Q: The target is a YCII-related domain-containing protein from Candidatus Marinimicrobia. Its mostly helical site mixes apolar side chains with histidines, amides and acids. How does a nanobody cover the greasy parts while satisfying the polar groups beside them?

The target sequence is: MQKQTFIYQLKPTRPAMVDTPTEAEISVISNHFEYLKNLLDHDQLILAGRTEGAEFGIVIFEANDENAAKTIMEHDPAILNHVMIGELFPYRLALWRRH

The starting nanobody is: QVQLQESGGGLVQAGGSLRLSCAASGSLSSFSVLGWYRQAPGKQRELVAVIMGTTTSYADSVKGRFTISRDNAKNTVYLQMDSLRPEDTAVYYCNALKFGRNFGDYWGQGTQVTVSS

Backbone model:
């Protein structure tokens, strides 16, 4: 059974969070990182990161179908607690560097 | 195949409490993330509580009122719902995600919770 690739783009709901996060936001972002690390540790995550200016982040990952991908995105603490807004797309991996 | 079955729903007056249970046919320890969704009539379903390892997270609408927990020996996930409000009226679904090679996104059939004013 082949897995499909998806991306969700993340943008802060409050732009000032980038430079002056609240304690609540710091806690949610910590849980968000832990969630993505869990995906990575189980080989579900392909890549996650953000632009240097934090204009947006990306999460590229595998799931069996679009419904499962939406479930994975919704479980992200940043999405659940509205620290970031996410937008999900099916994604075609065209090129990447092997390690 | 893993099956999830919710129980413990019903009719309760505002301010009351309910405890939902989700029994799994397989081992809970094999799942990466466990959670509870709810869906009110005419609305999209929403995730309200999540447990990953020992870390829990809650939607803002239920923080301080709902508590997710798990008992791996009983293969059961719980949702303790306190200080219930009419807006908590929904069908509640148990959800389990298994990450990795044997990926799975498992759902129960749902249990109705109705909170009367």
């Amino acid at each position: 059974m082949q897995k499909q690739t998806f991306i969700y783009q993340l943008k802060p709901t409050r732009p000032a969070m980038v430079d002056t996060p609240t304690e609540a936001e710091i806690s949610v972002i910590s849980n968000h990182f832990e969630y993505l690390k869990n995906l990575l540790d189980h080989d579900q995550l392909i890549l996650a990161g953000r632009t240097e200016g934090a204009e947006f982040g990306i999460v590229i990952f595998e799931a069996n179908d679009e419904n499962a991908a939406k479930t994975i995105m919704e479980h992200d603490p940043a999405i659940l607690n509205h620290v970031m807004i996410g937008e999900l797309f099916p994604y075609r991996l065209a090129l990447w560097r092997r390690h | 195949q893993v099956q999830l079955q919710e129980s413990g729903g019903g009719l309760v007056q505002a301010g009351g409490s309910l405890r939902l249970s989700c029994a799994a046919s397989g081992s809970l320890s094999s799942f990466s993330v466990l959670g509870w969704y709810r869906q009110a009539p005419g609305k999209q379903r929403e995730l309200v509580a999540v447990i990953m390892g020992t870390t829990t997270s809650y939607a803002d609408s239920v923080k301080g009122r709902f508590t997710i927990s798990r008992d791996n020996a009983k293969n059961t996930v719980y949702l303790q719902m306190d200080s219930l409000r009419p807006e908590d009226t929904a069908v509640y679904y148990c959800n389990a995600l298994k990450f990795g090679r044997n990926f799975g996104d498992y759902w129960g059939q749902g249990t109705q919770v109705t909170v009367s004013s």

A: It has to match both shape and hydrogen bonding. All structures and binding effects here are computed predictions, not experimental findings. Numbering is sequential along each chain and follows no antibody scheme.

Q: Binder S57, in CDR2, only grazes target N31, P77, L80 and N81. Which way does affinity move with S57T?

A: Sharply downward, the model predicts. The mutant has no reliable pose, and such faint contacts don't explain why an added methyl costs so much.

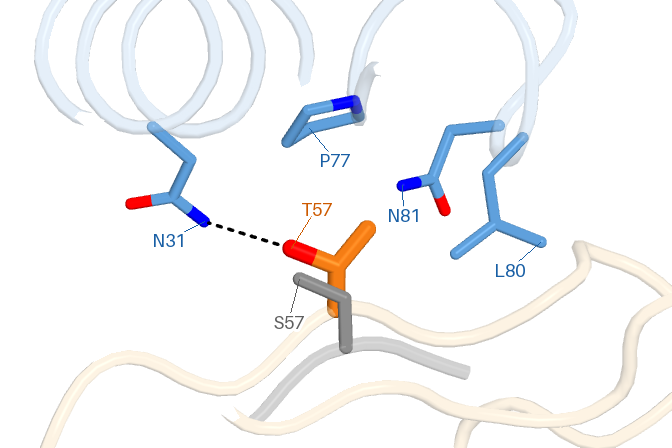
S57T beside target N31, P77, L80 and N81, with the old side chain gray, the new one orange and target residues blue. Throughout, dashed lines are the polar contacts of just the one model drawn; the discussion ignores those that don't recur across predictions.

Q: Binder F103, in CDR3, rests against target Q44, N64, A68 and I72. Does F103L bind more or less avidly than the starting design?

A: Far less avidly, by prediction, with no convincing placement on the target. Leucine probably cannot fill the space of the broad, flat ring.

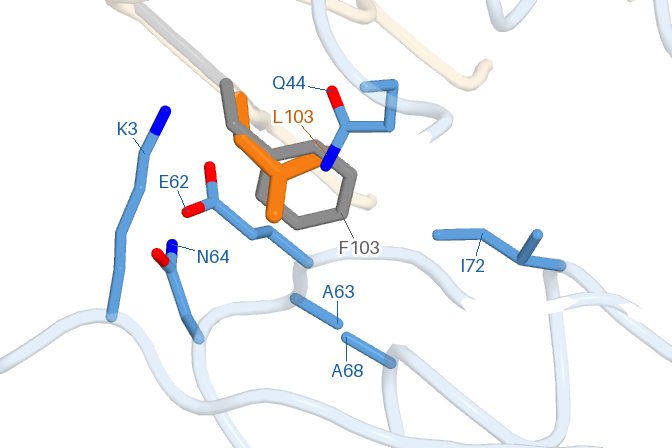
F103L among target Q44, N64, A68 and I72.

Q: What would you expect from F103Y, which adds a hydroxyl to that same ring?

A: Weaker predicted binding. Y103 keeps target N64, A68 and I72 but loses Q44. Binder R45 gains a salt bridge to target E74, while binder L97 and D105 lose target I72 and A68, respectively. The hydroxyl may nudge the loop out of its fit. F103 stays.

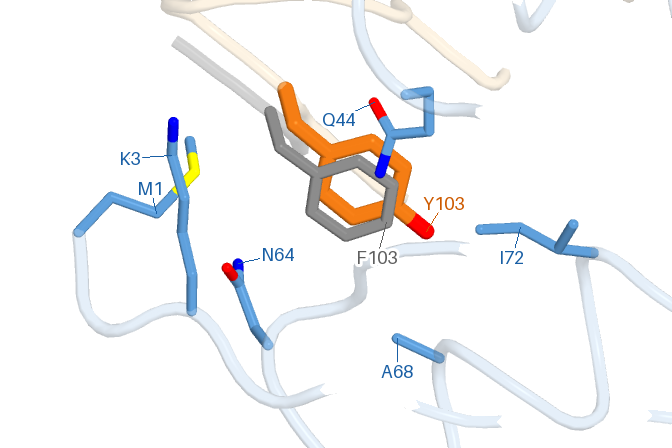
F103Y among target Q44, N64, A68 and I72.

Q: Binder L97, also in CDR3, lies against target T71, I72 and H75. Does L97S enhance binding?

A: No, predicted binding is greatly diminished, and no dependable pose emerges. Small, polar serine probably leaves this stretch of helix uncovered.

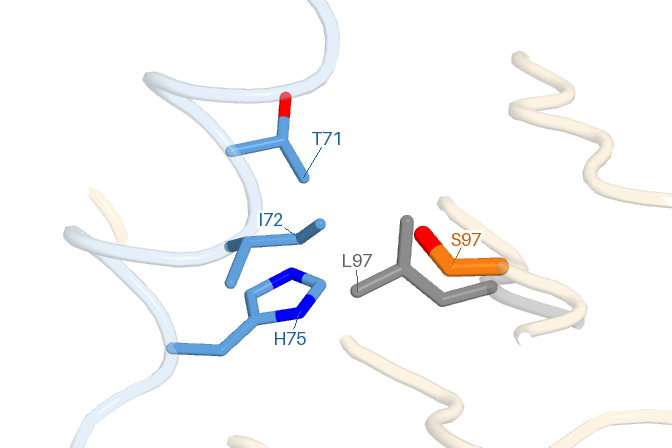
L97S facing target T71, I72 and H75.

Q: Binder S32, in CDR1, hardly reaches target N38 and H42. Would S32N destabilise the complex?

A: No, the complex is predicted to be stabilised. N32 hydrogen-bonds to both and rests on H42, and binder G100 gains a backbone-to-backbone bond with target H42. The longer amide seems to span a gap that serine cannot. This mutant becomes the best design so far.

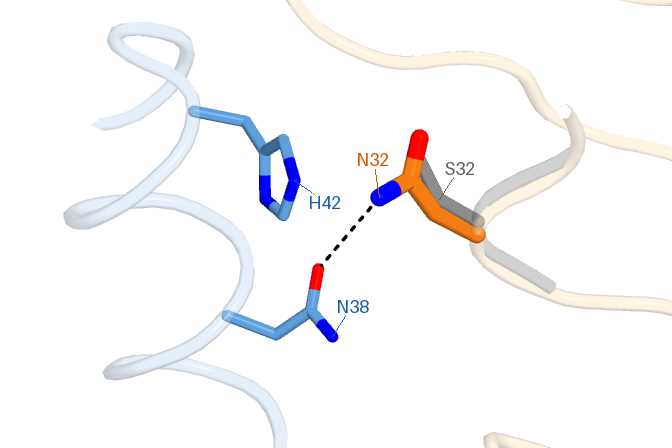
S32N beside target N38 and H42.

Q: The backbone of binder G100, in CDR3, now bonds to target K3, H42 and Q44. Briefly, G100R and binding?

A: The change severely impairs predicted binding, leaving no trustworthy pose. Glycine may allow a backbone shape or a close approach that bulky arginine prevents.

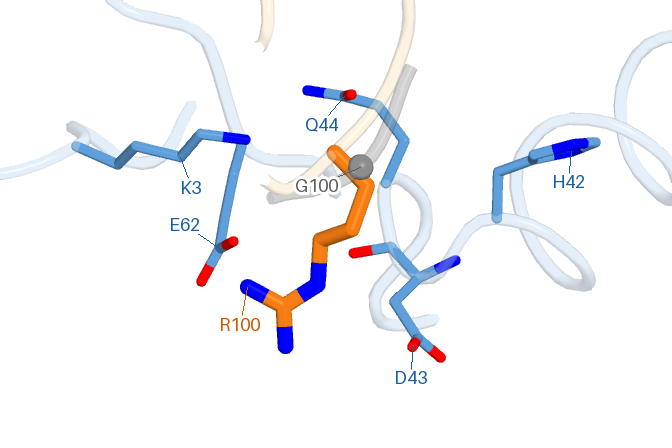
G100R near target K3, H42, D43, Q44 and E62.

Q: Back at binder L97, over target T71, I72 and H75, where does L97Y send affinity?

A: Steeply downward in the prediction, again without a credible pose. Since serine also fares badly, the position seems to need a medium-sized apolar side chain.

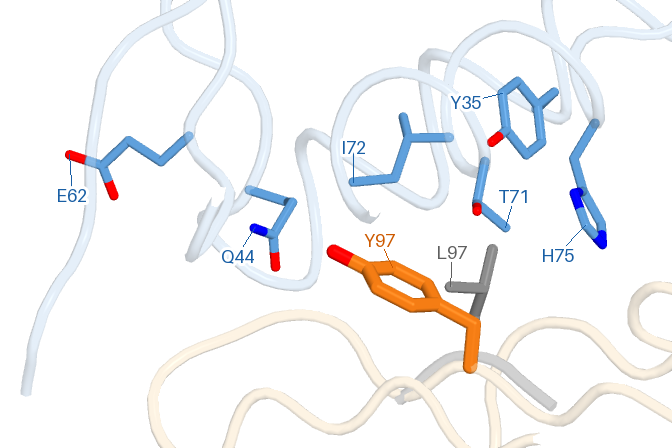
L97Y laid onto the earlier design's pose, near target T71, I72 and H75.

Q: Binder V33, in CDR1, sits against target Y35 and H75. Does V33Y bind more or less avidly than the best design so far?

A: Much less avidly, according to the model, which cannot place it with confidence. A phenol ring is probably too large for valine's space.

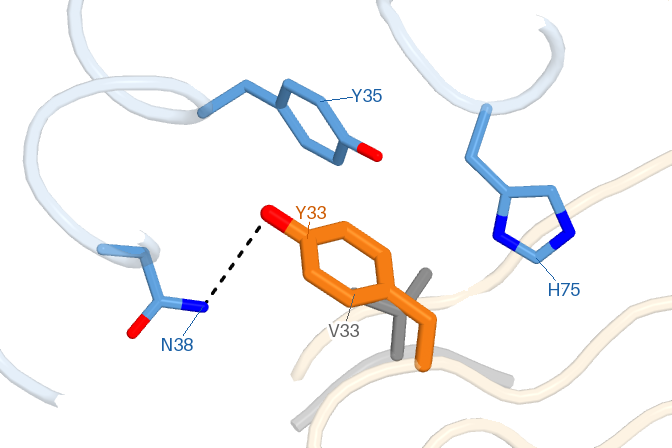
V33Y beside target Y35, N38 and H75.

Q: Binder D105, in CDR3, touches target A68 and T71 and hydrogen-bonds to T71. What might D105V do to binding strength?

A: Strengthen it, the prediction says. V105 touches both residues without the hydrogen bond. Binder F103 gains target A63, though binder L97 loses target T71 and I72. Valine plausibly suits the methyl groups of alanine and threonine and avoids the cost of stripping water from a charge. The change is carried forward with S32N.

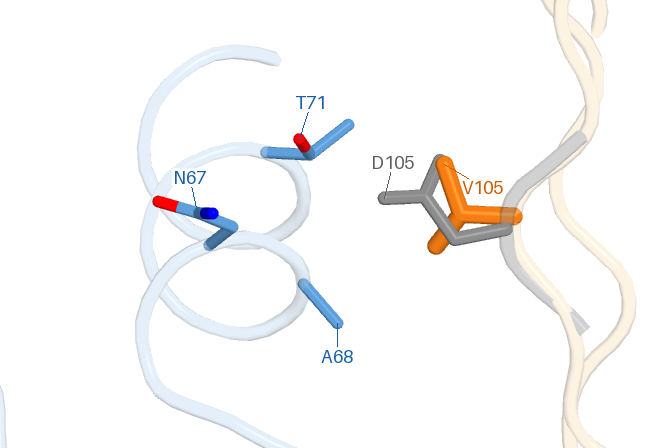
D105V facing target N67, A68 and T71.

Q: Binder S57 still just brushes target N31, P77, L80 and N81. Does S57T enhance binding in this background?

A: No, predicted binding is essentially unaltered. T57 settles against target P77 and L80 while binder F99 loses target N38, perhaps an even trade. The earlier heavy penalty evidently depends on the surrounding design. S57 stays.

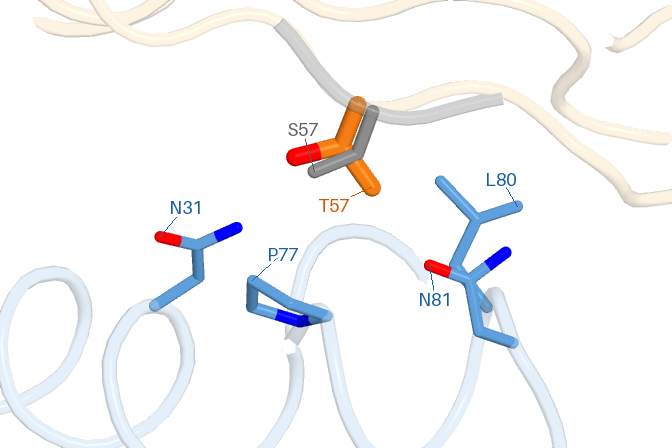
S57T beside target N31, P77, L80 and N81.

Q: Binder Y58, in CDR2, makes a backbone hydrogen bond to target N81. Would you expect Y58H to destabilise the complex?

A: No, modelled stability stays about the same. H58 keeps the bond, presumably because a backbone contact depends little on which ring is attached. The change is not kept.

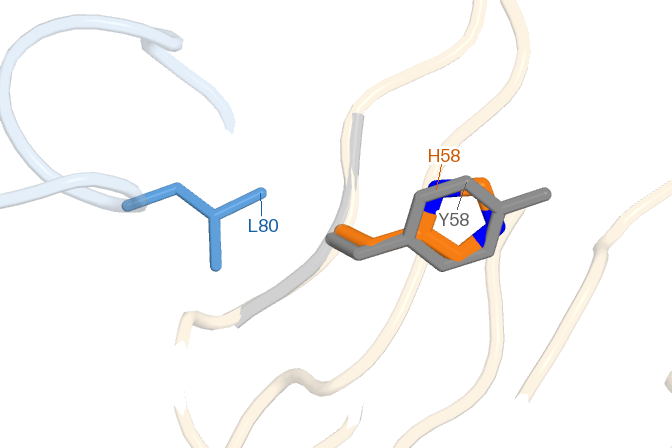
Y58H near target L80.

Q: Binder R101, in CDR3, scarcely meets target K3. In short, R101G and binding?

A: No appreciable predicted effect. G101 is just as marginal to target K3, suggesting that the side chain contributes little. R101 remains.

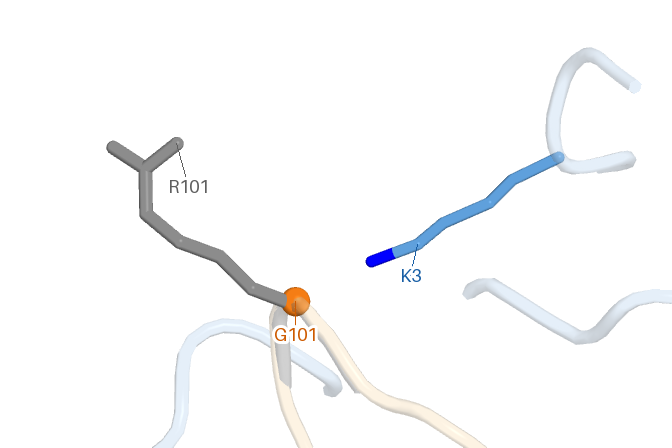
R101G near target K3.

Q: Binder V105 rests on target A68 and T71. In which direction does V105E move affinity?

A: Far downward, as computed. E105 touches and hydrogen-bonds to target T71 but loses A68, and binder F103 loses target A63. Binder T55 and L97 pick up target N31 and T71, respectively, apparently without compensating. Both acids trail valine, so apolar contact probably matters more here than the hydrogen bond.

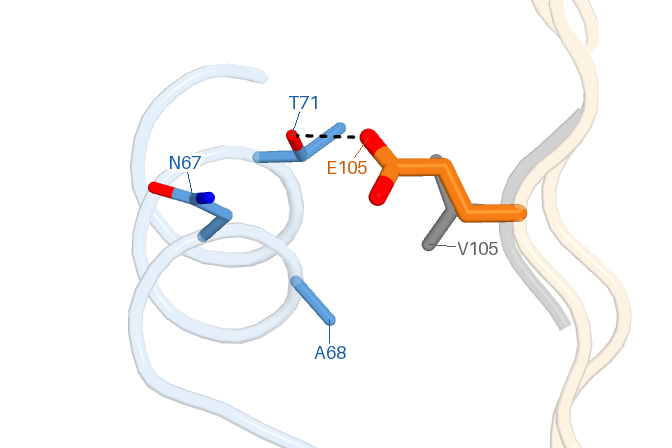
V105E facing target N67, A68 and T71.

Q: Binder N32 hydrogen-bonds to target N38 and H42. Is the N32H mutant more or less avid than the best design so far?

A: About equally avid, by prediction. H32 loses the bond to N38 but keeps the one to H42 and lies against that residue, which may offset the loss. N32 is retained.

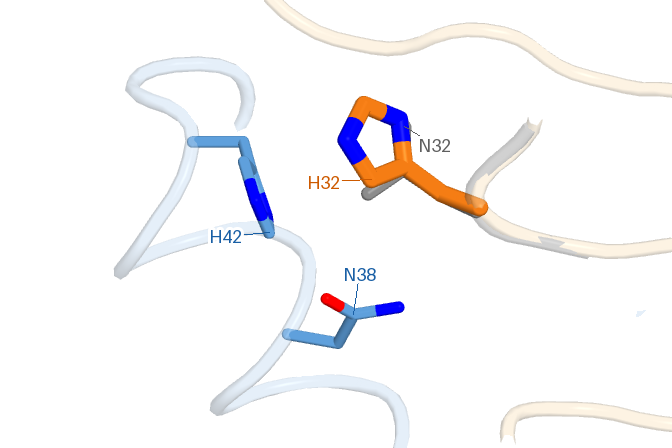
N32H beside target N38 and H42.

Q: Binder R101 is still at the fringe of target K3. What, if anything, would R101L do to binding?

A: Next to nothing is predicted. L101 also only skims K3. Arginine, glycine and leucine fare alike, probably because the position is peripheral, and arginine stays.

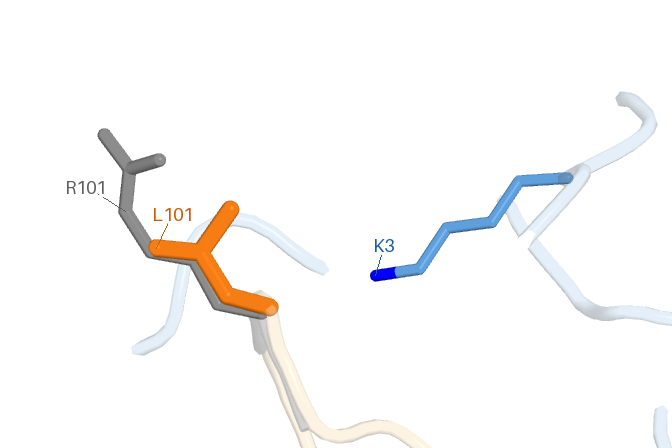
R101L near target K3.

Q: Binder V50, in CDR2, leans on target H75. Is binding enhanced by V50N?

A: Yes, predicted binding is enhanced. N50 hydrogen-bonds to both the backbone and side chain of target H75 and contacts L80. Binder T55 and S57 now rest on target N31 and L80, respectively, and binder K63 bonds to target N81 in place of binder Y58. The amide likely satisfies polar groups that valine can only cover, though the surrounding shifts may contribute. The change is kept.

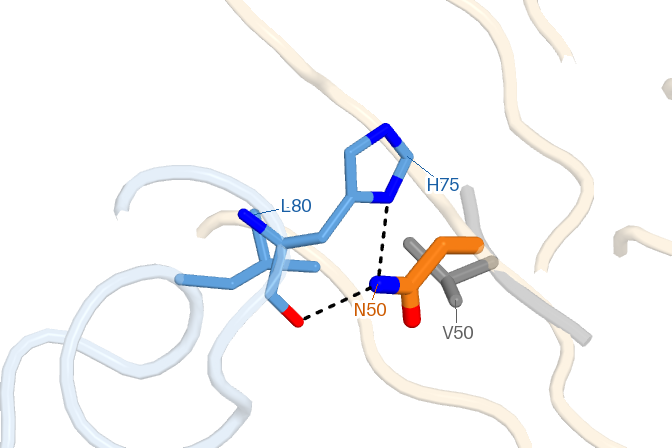
V50N beside target H75 and L80.

Q: Which design comes out best overall?

A: The one carrying S32N, V50N and D105V. It is predicted to bind far better than the start, with a confidently modelled interface.

Its sequence is: QVQLQESGGGLVQAGGSLRLSCAASGSLSSFNVLGWYRQAPGKQRELVANIMGTTTSYADSVKGRFTISRDNAKNTVYLQMDSLRPEDTAVYYCNALKFGRNFGVYWGQGTQVTVSS

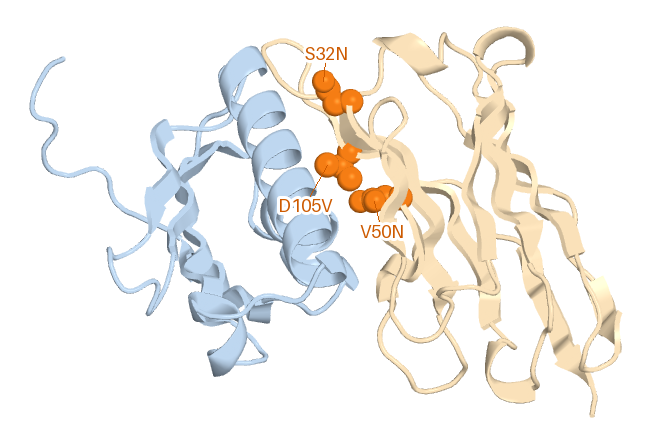
The final complex, with the target pale blue, the binder pale orange and the side chains of S32N, V50N and D105V as orange spheres.

Q: What does this target want from a binder?

A: The predictions favor a closely fitted, apolar CDR3: L97 against target T71, I72 and H75, F103 against Q44, A63, N64, A68 and I72, and V105 over A68 and T71. Binder F99 covers target Y35, N38, L39, H42 and Q44, although no mutant tests it. They also favor glycine at binder position 100 and a compact valine at 33.

Around these, they favor hydrogen-bonding side chains that reach the target's histidines: asparagine or histidine at binder position 32 for H42, and asparagine at 50 for H75. Binder positions 58 and 101 tolerate the changes tried, while threonine at 57 is neutral at best. On the binder, the predictions argue against an acid at 105, bulk at 33 or 100, serine or tyrosine at 97, and even leucine or tyrosine in place of F103.